The target is a bacterial nucleotidyltransferase substrate binding protein of the TIGR01987 family.

Target sequence: MKDLRLILWEIDKHLQRLLYAKEKIESWGELSPDFLKDNEKVETIDSFVLRFSKMQDSMGEKLFPQTLSSLGEEVRNKPFIDILNRLEQLELLDAKEWKKLRELRNLLTHTYPWEEEELIDNLREALKASERLKEIYEKFKEYLAKRGLPER

Starting minibinder sequence: SEEEAKKRREEEEEVLERMDEIPDKALELLDAKEAGDEKKVQKLIKELKKELKDLEKEVKKVGNLDLDDLADEFVELIQDVIDEVEQ

Co-folded model of the target and the binder:
């Protein structure tokens, strides 16, 4: 089936948009709460946060269980924590690091409207964390490619 | 001009939004095929073919060569899924 091809295309696209927004944000210089007063900068920050969230959602909800399923493992009856622990056993990710990525995404959505200094601090951390997110994803792609997946 | 650049950006964003949504419908098609739901399969095939045709028209209208290349790769991916289900 073509499920994995569709999942990887989707995540590749989220990553491309994530990195584009990241580069724009980094081009503005040192992060400042004043950026939150500029509508165009806010649009770019919103795009980054959206893609940071969507990439993680697609990875956790689709890529992680599909990777195990592609190895012949049963995933339908497994809680997510068991899927995550299994992927850690395969050395594809660190479960604590993944949970930290999810926590950071949640912080960005909760602090955005009115705690500007905290939002900027969290955004700074998310920009760094996006490199780790990319590296985790690339490791999954590498692992699958060595096994001839996805099939053409 | 600033106004023309903004319009082009909006048109490109519309194309990219379609590319975000179509893969989920293609996954739904694969699920329907596995479940043996032939009515849903035929409905989704029709919708996907229409959405691909509409996407190709919008991409040509925008005229961005990088977007053209991305769209060609994308259309090939979705068409391969449709072809697999139809065979």
């Amino acid at each position: 089936m073509k499920d994995l091809r569709l999942i990887l295309w989707e995540i590749d696209k989220h990553l491309q948009r994530l990195l584009y927004a990241k580069e724009k944000i980094e081009s503005w210089g040192e992060l400042s709460p004043d950026f939150l007063k500029d509508n165009e900068k806010v649009e770019t920050i919103d795009s980054f946060v959206l893609r940071f969230s969507k990439m993680q959602d697609s990875m956790g909800e689709k890529l992680f269980p599909q990777t195990l399923s592609s190895l012949g493992e049963e995933v339908r009856n497994k809680p997510f924590i068991d899927i995550l622990n299994r992927l850690e056993q395969l050395e594809l990710l660190d479960a604590k690091e993944w949970k930290k990525l999810r926590e950071l995404r949640n912080l960005l959505t909760h602090t955005y409207p009115w705690e500007e200094e905290e939002l900027i601090d969290n955004l700074r951390e998310a920009l760094k964390a996006s490199e780790r997110l990319k590296e985790i994803y690339e490791k999954f792609k590498e692992y699958l490619a060595k096994r001839g997946l996805p099939e053409r | 001009s600033e106004e023309e650049a903004k319009k082009r950006r909006e048109e490109e964003e519309e194309v990219l939004e379609r590319m975000d949504e179509i893969p989920d419908k293609a996954l739904e098609l694969l699920d329907a095929k596995e479940a043996g739901d032939e009515k849903k399969v035929q409905k989704l095939i029709k919708e996907l073919k229409k959405e691909l045709k509409d996407l190709e028209k919008e991409v040509k209208k925008v005229g961005n060569l990088d977007l053209d290349d991305l769209a060609d790769e994308f259309v090939e991916l979705i068409q391969d899924v449709i072809d697999e289900v139809e065979q």

Every structure and effect described here was predicted, and none was measured.

The first variant had phenylalanine in place of Ala26 and lysine in place of Leu30, both on the binder's first helix. Ala26 had rested against target Leu6, and Leu30 against target Lys2 and Asp3. The result was a large predicted loss, so the starting design remained the parent, the design on which further mutations were made. The variant could not be placed reliably on the target. A ring may have been too bulky for alanine's space, but neither mutation was tested alone.

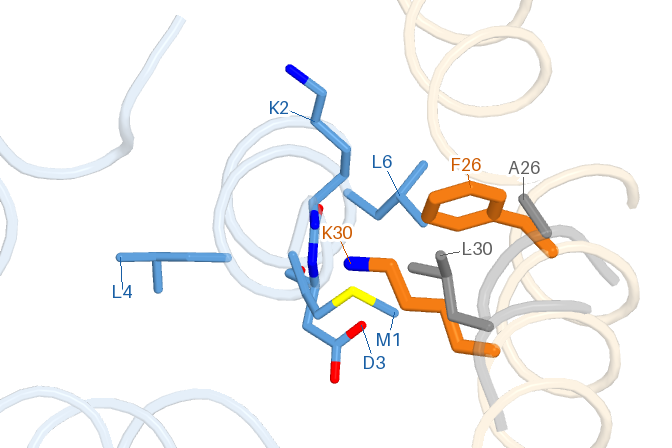
Phenylalanine in place of Ala26 and lysine in place of Leu30, overlaid on the parent's pose, with old side chains gray, new ones orange and target Lys2, Asp3 and Leu6 blue. Each close-up shows one of several predicted models, with close polar atoms joined by dashes; the discussion ignores those that don't recur across predictions.

On the binder's third helix, tyrosine was put in place of Glu76, which had no consistent contact with the target. A predicted loss followed, and the binding arrangement became uncertain. The contacts offered no explanation.

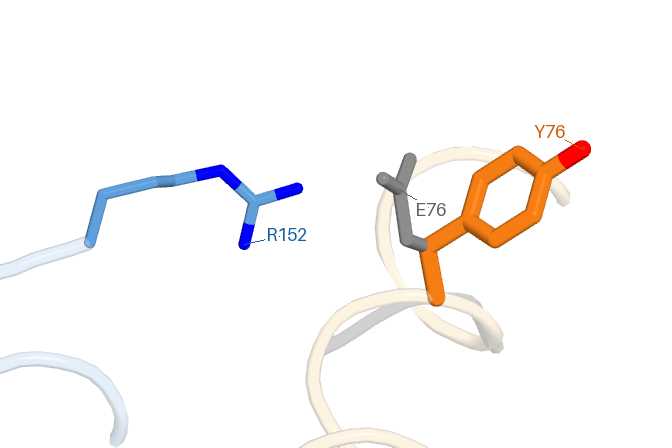
Tyrosine in place of Glu76, overlaid on the parent's pose, with target Arg152.

The next variant combined valine in place of Ile78, which had grazed target Leu6, with arginine in place of Glu84, which had leaned on target Lys2. The prediction was essentially unchanged, and the parent was kept. Arg84 formed a salt bridge with target Asp3 but lay near the positive target Arg5, so attraction and repulsion may have cancelled. Val78 still only grazed target Leu6.

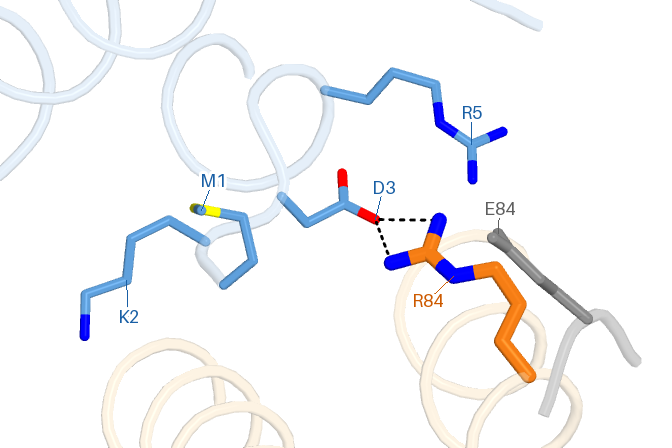
Arginine in place of Glu84, with target Lys2, Asp3 and Arg5.

Leucine was then tried in place of Phe74, a third-helix residue that lay against target Trp9. This brought a large predicted gain, and the variant became the parent. Leu74 kept the contact, and binder Glu73 gained a hydrogen bond to the same tryptophan, although binder Glu13 lost its salt bridge to target Arg17. The smaller, more flexible side chain probably let the helix settle better around the indole ring.

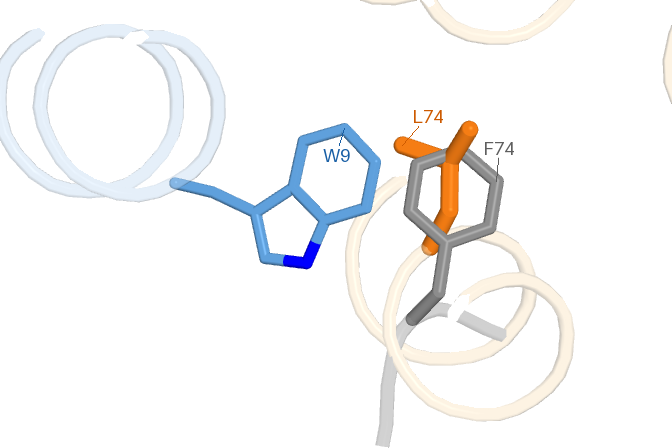
Leucine in place of Phe74, with target Trp9.

In this parent, binder Glu84 formed a salt bridge with target Lys2. Tryptophan in place of Glu84 made no appreciable predicted difference and was not retained. The ring lay against the same lysine, suggesting that the charge pair was dispensable.

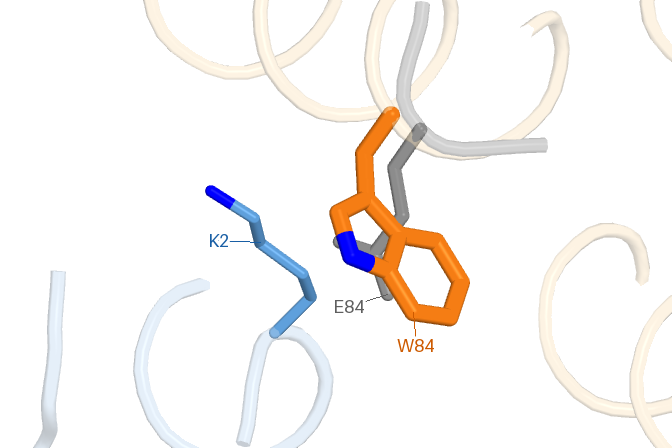
Tryptophan in place of Glu84, with target Lys2.

Another variant had arginine in place of Leu77, which had reached from the third helix to target Arg5, Leu6 and Trp9. The predicted loss was large, and no dependable model of the complex emerged. The likely cause was a positive charge forced into a hydrophobic patch, right beside one of the target's own arginines.

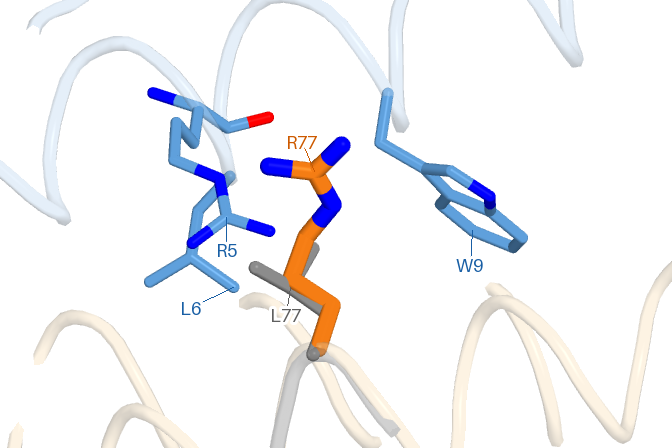
Arginine in place of Leu77, overlaid on the parent's pose, with target Arg5, Leu6 and Trp9.

Phenylalanine in place of Pro23, on the first helix, came together with phenylalanine in place of Leu74. Both old residues had touched target Trp9. The pair produced a large predicted loss and left the binder's placement unresolved. Restoring Phe74 presumably undid the earlier gain, and a second ring may have added crowding, though its share could not be separated.

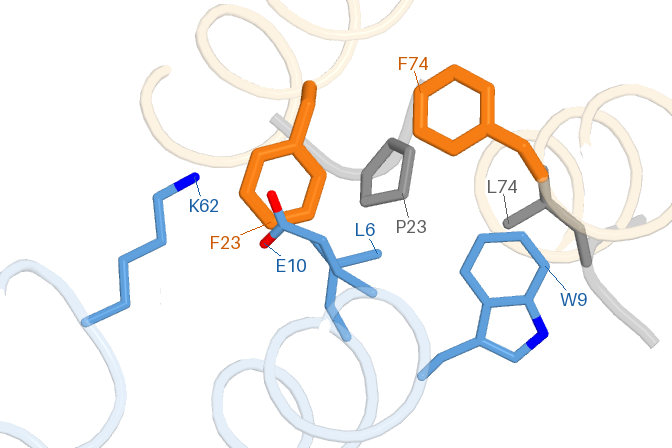
Phenylalanine in place of both Pro23 and Leu74, with target Leu6, Trp9, Glu10 and Lys62.

Asparagine was put in place of Leu30, which had contacted target Lys2 and Asp3. Predicted binding held level, and the parent stayed. Asn30 made a hydrogen bond to target Asp3, so at this charged edge of the site a polar contact apparently served as well as a nonpolar one.

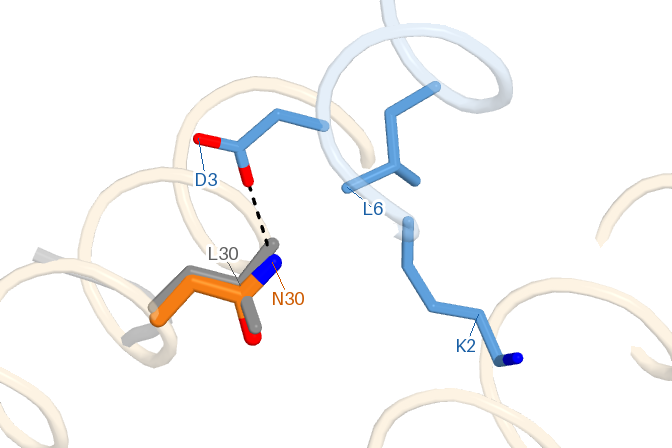
Asparagine in place of Leu30, with target Lys2, Asp3 and Leu6.

Isoleucine in place of Leu27 was combined with arginine in place of Glu84. Leu27, on the first helix, had nestled among target Asp3, Leu6, Ile7 and Lys62, while Glu84 had paired with target Lys2. The outcome was a predicted loss. Ile27 merely brushed target Lys2 and Asp3, binder Ala26 came away from target Leu6, and Arg84 again bridged to target Asp3 near target Arg5. Since Arg84 had appeared in a neutral variant earlier, Ile27 was the likelier cause. Isoleucine branches closer to the backbone and may not have filled the space that leucine did.

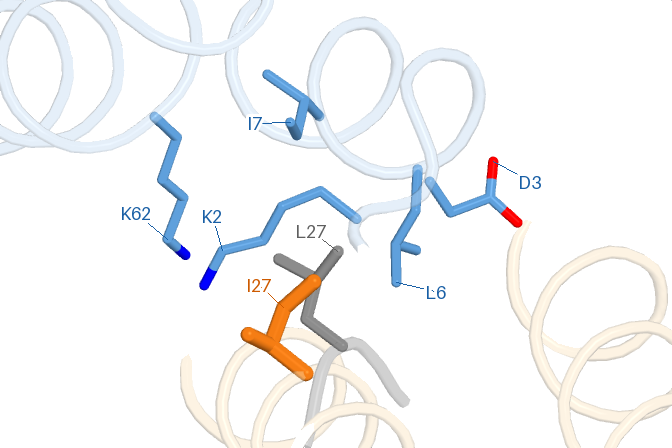
Isoleucine in place of Leu27, with target Lys2, Asp3, Leu6, Ile7 and Lys62.

Two first-helix mutations came next: isoleucine in place of Pro23, which had touched target Trp9, and arginine in place of Glu34, which had no lasting partner on the target. Together they gave a predicted gain, and both joined Leu74 in the new parent. Ile23 spanned target Leu6, Trp9 and Glu10, and Arg34 formed a salt bridge with target Asp3. Binder Glu13 took over the bridge to target Arg51 from binder Asp20, and binder Glu17 paired with target Lys54. Broader packing, removal of a proline from a helix and better charge matching could each have contributed.

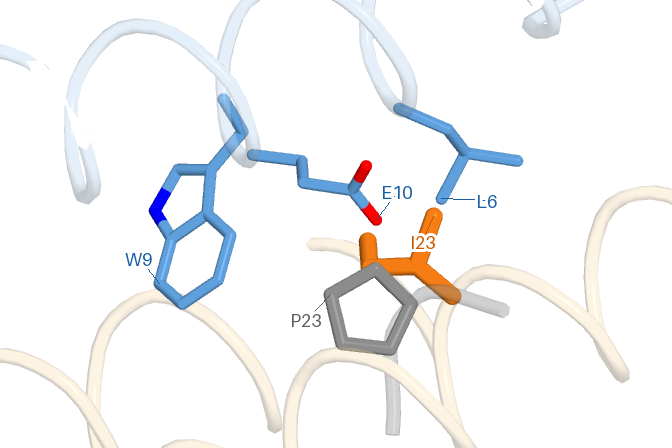
Isoleucine in place of Pro23, with target Leu6, Trp9 and Glu10.

Glutamine in place of Glu84 changed the residue that bridged to target Lys2. There was neither a predicted gain nor a loss, and glutamate was kept. Gln84 stayed against the lysine without a charge, consistent with the small net contribution that exposed salt bridges often make.

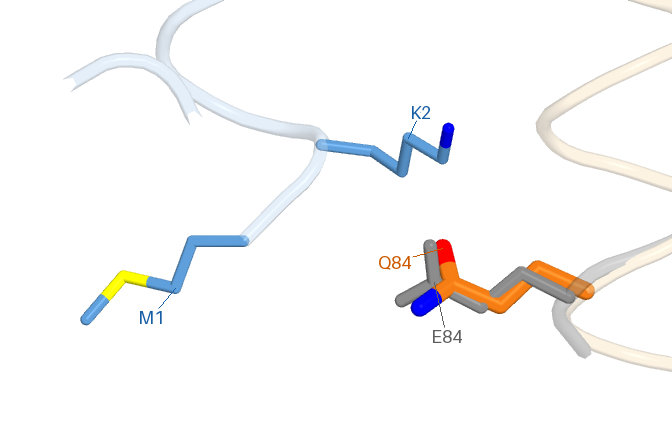
Glutamine in place of Glu84, with target Met1 and Lys2.

Tyrosine went in place of Glu13, the first-helix partner of target Arg51. This variant was predicted to match the parent and did not replace it. Tyr13 made only glancing contact with target Glu43, Ser47 and Arg51, so the lost salt bridge had probably added little.

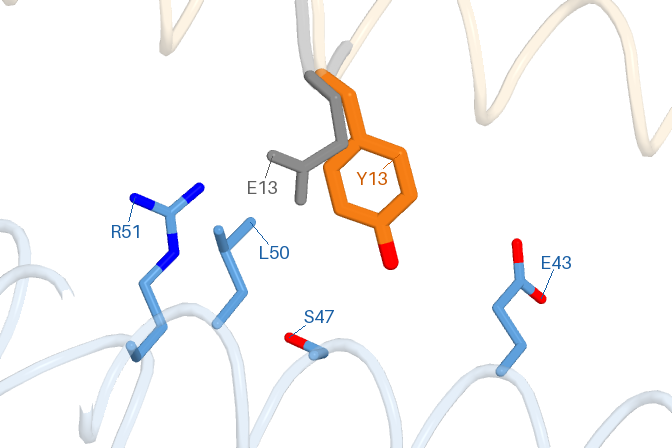
Tyrosine in place of Glu13, with target Glu43, Ser47, Leu50 and Arg51.

On the third helix, serine was tried in place of Asp80, which had formed a salt bridge with target Arg5. The prediction hardly moved, and aspartate stayed. Ser80 touched target Lys2, and binder Glu13 picked up a contact with target Leu50. Either these compensated or the bridge mattered little.

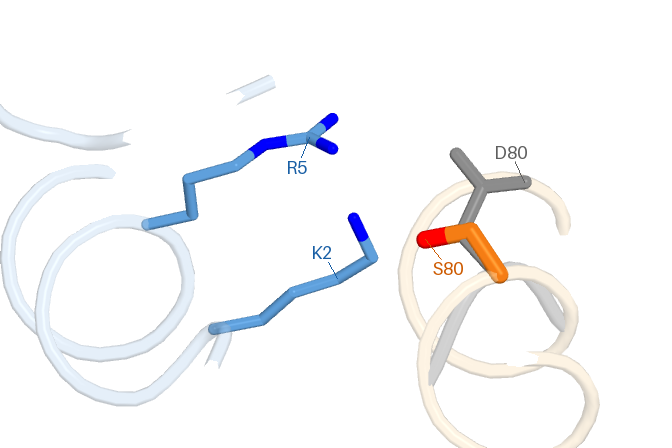
Serine in place of Asp80, with target Lys2 and Arg5.

Binder Leu16, on the first helix, lay against target Lys13 and made a backbone hydrogen bond to it. With tyrosine in place of Leu16, predicted binding was about the same, and the parent was retained. Tyr16 contacted target Lys13 and Arg17 without the hydrogen bond. Laying a ring along those long side chains may have been an even exchange.

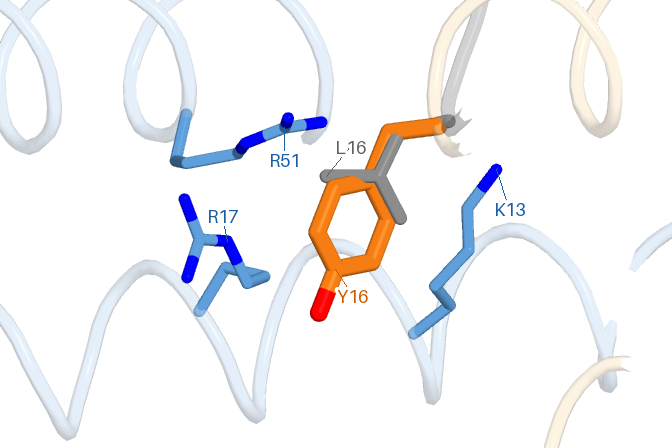
Tyrosine in place of Leu16, with target Lys13, Arg17 and Arg51.

Tyrosine in place of Ile23 was paired with glutamine in place of Asp80. Ile23 had covered target Leu6, Trp9 and Glu10, and Asp80 had bridged to target Arg5. A large predicted loss resulted. The binder adopted a different pose, with Tyr23 against target Lys13, Gln16 and Arg17, and Gln80 just reaching target Arg51. Because position 80 had tolerated serine, the more plausible problem was that tyrosine did not fit isoleucine's space.

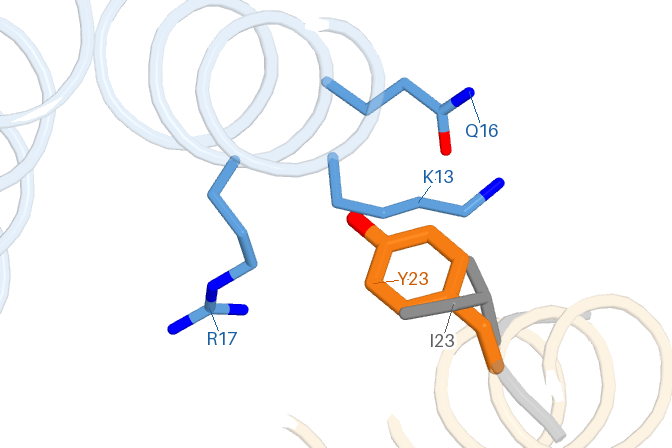
Tyrosine in place of Ile23, with the parent overlaid on the variant's pose, beside target Lys13, Gln16 and Arg17.

A further variant had glutamate in place of Asp20 and lysine in place of Arg34. On the first helix, Asp20 had paired with target Lys13 close to the like-charged target Glu10, and Arg34 with target Asp3. The mutations led to a predicted loss. Lys34 kept its bridge and touched target Met1. Glu20, still near target Glu10, now touched target His14 and paired with target Lys54. Binder Glu17 lost that lysine, and binder Leu16 lost its hold on target Lys13, which paired with binder Glu73 instead. Glutamate's extra length may have disturbed this network, but an effect of Lys34 could not be excluded.

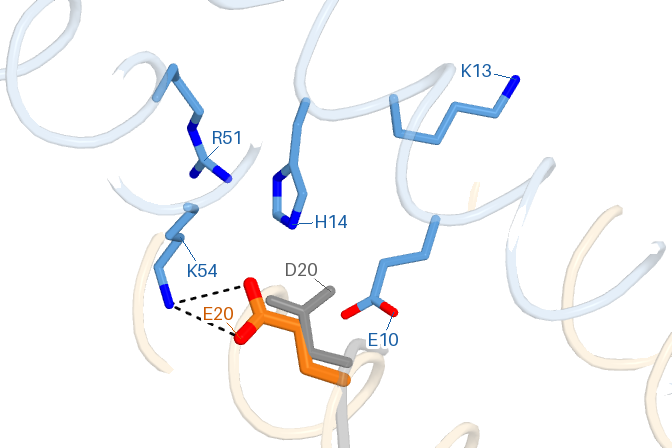
Glutamate in place of Asp20, with target Glu10, Lys13, His14 and Lys54.

Phenylalanine in place of Ile23 was tested with glutamate in place of Asp80, changing the residue on target Leu6, Trp9 and Glu10 and the partner of target Arg5. The variant showed a large predicted loss. Glu80 preserved the salt bridge, whereas Phe23 lay on target Leu6, Ile7 and Glu10 and no longer on Trp9. Binder Leu27 lost target Ile7, and the binder's Leu16 hydrogen bond and Glu17 salt bridge also disappeared. The ring probably disrupted neighbouring packing. Every variant with an aromatic residue at position 23 had fared badly, although each carried a second mutation.

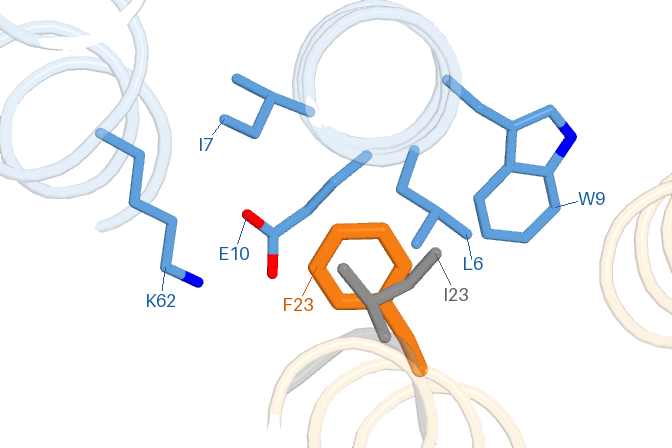
Phenylalanine in place of Ile23, with target Leu6, Ile7, Trp9 and Glu10.

Isoleucine was put in place of Leu74, which had rested on target Trp9. The predicted effect was neutral, and leucine stayed. Ile74 held the same contact, suggesting that either aliphatic shape suited a site where phenylalanine had done less well.

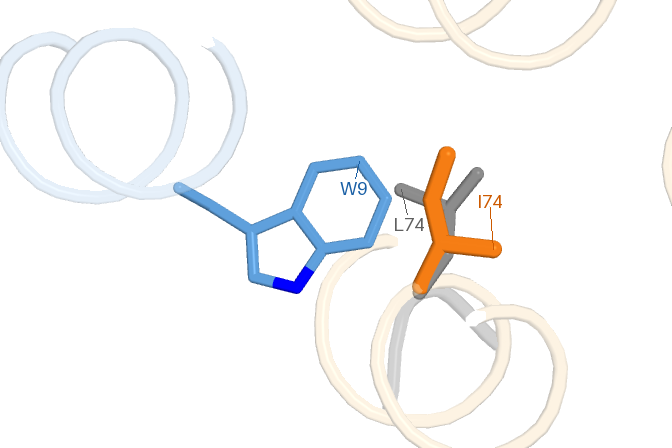
Isoleucine in place of Leu74, with target Trp9.

Alanine in place of Glu84 shortened the side chain that paired with target Lys2. The prediction remained much the same, and the parent stood. Ala84 had no persistent contact with the target, further evidence that this position contributed little.

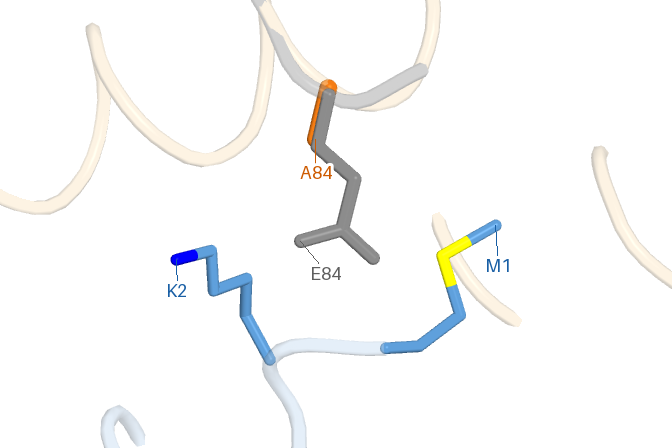
Alanine in place of Glu84, with target Met1 and Lys2.

The best design overall carried isoleucine in place of Pro23, arginine in place of Glu34 and leucine in place of Phe74. It showed a large predicted gain over the start, with a confidently modelled interface.

Final sequence: SEEEAKKRREEEEEVLERMDEIIDKALELLDAKRAGDEKKVQKLIKELKKELKDLEKEVKKVGNLDLDDLADELVELIQDVIDEVEQ

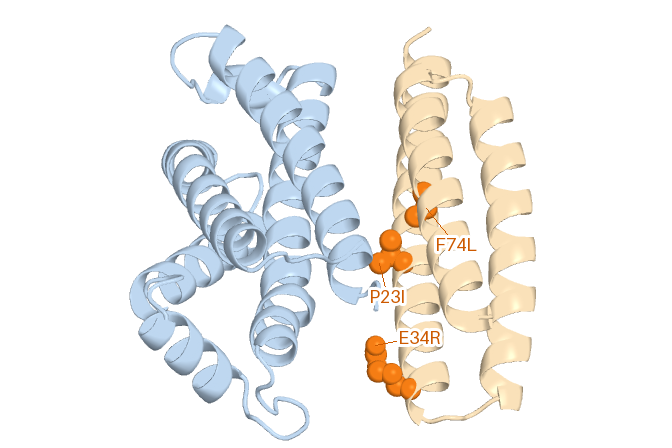
The whole final complex, with the target pale blue, the binder pale orange and the side chains that differ from the start as orange spheres.

For this target, the predictions favored a binder whose first and third helices enclosed target Leu6 and Trp9 with medium-sized aliphatic side chains: isoleucine at position 23, leucine at 27 and 77, and leucine or isoleucine at 74. Around that core, the favored design had binder Glu73 hydrogen-bonded to target Trp9, Asp20 paired with target Lys13, and Arg34 paired with target Asp3, though the benefit of Arg34 was never separated from that of Ile23. The margins were more forgiving, with binder positions 13 and 16 accepting tyrosine, 30 asparagine, 80 serine, and 84 a wide range of residues.

The predictions argued against phenylalanine at binder position 74, arginine at 77 and, for unclear reasons, tyrosine at 76. On the weaker evidence of paired mutations, they also disfavored aromatic rings at 23, phenylalanine at 26 with lysine at 30, isoleucine at 27, and glutamate at 20 with lysine at 34. In the core, hydrophobicity alone did not appear to be enough, and predicted binding depended on side chains of fitting size and shape.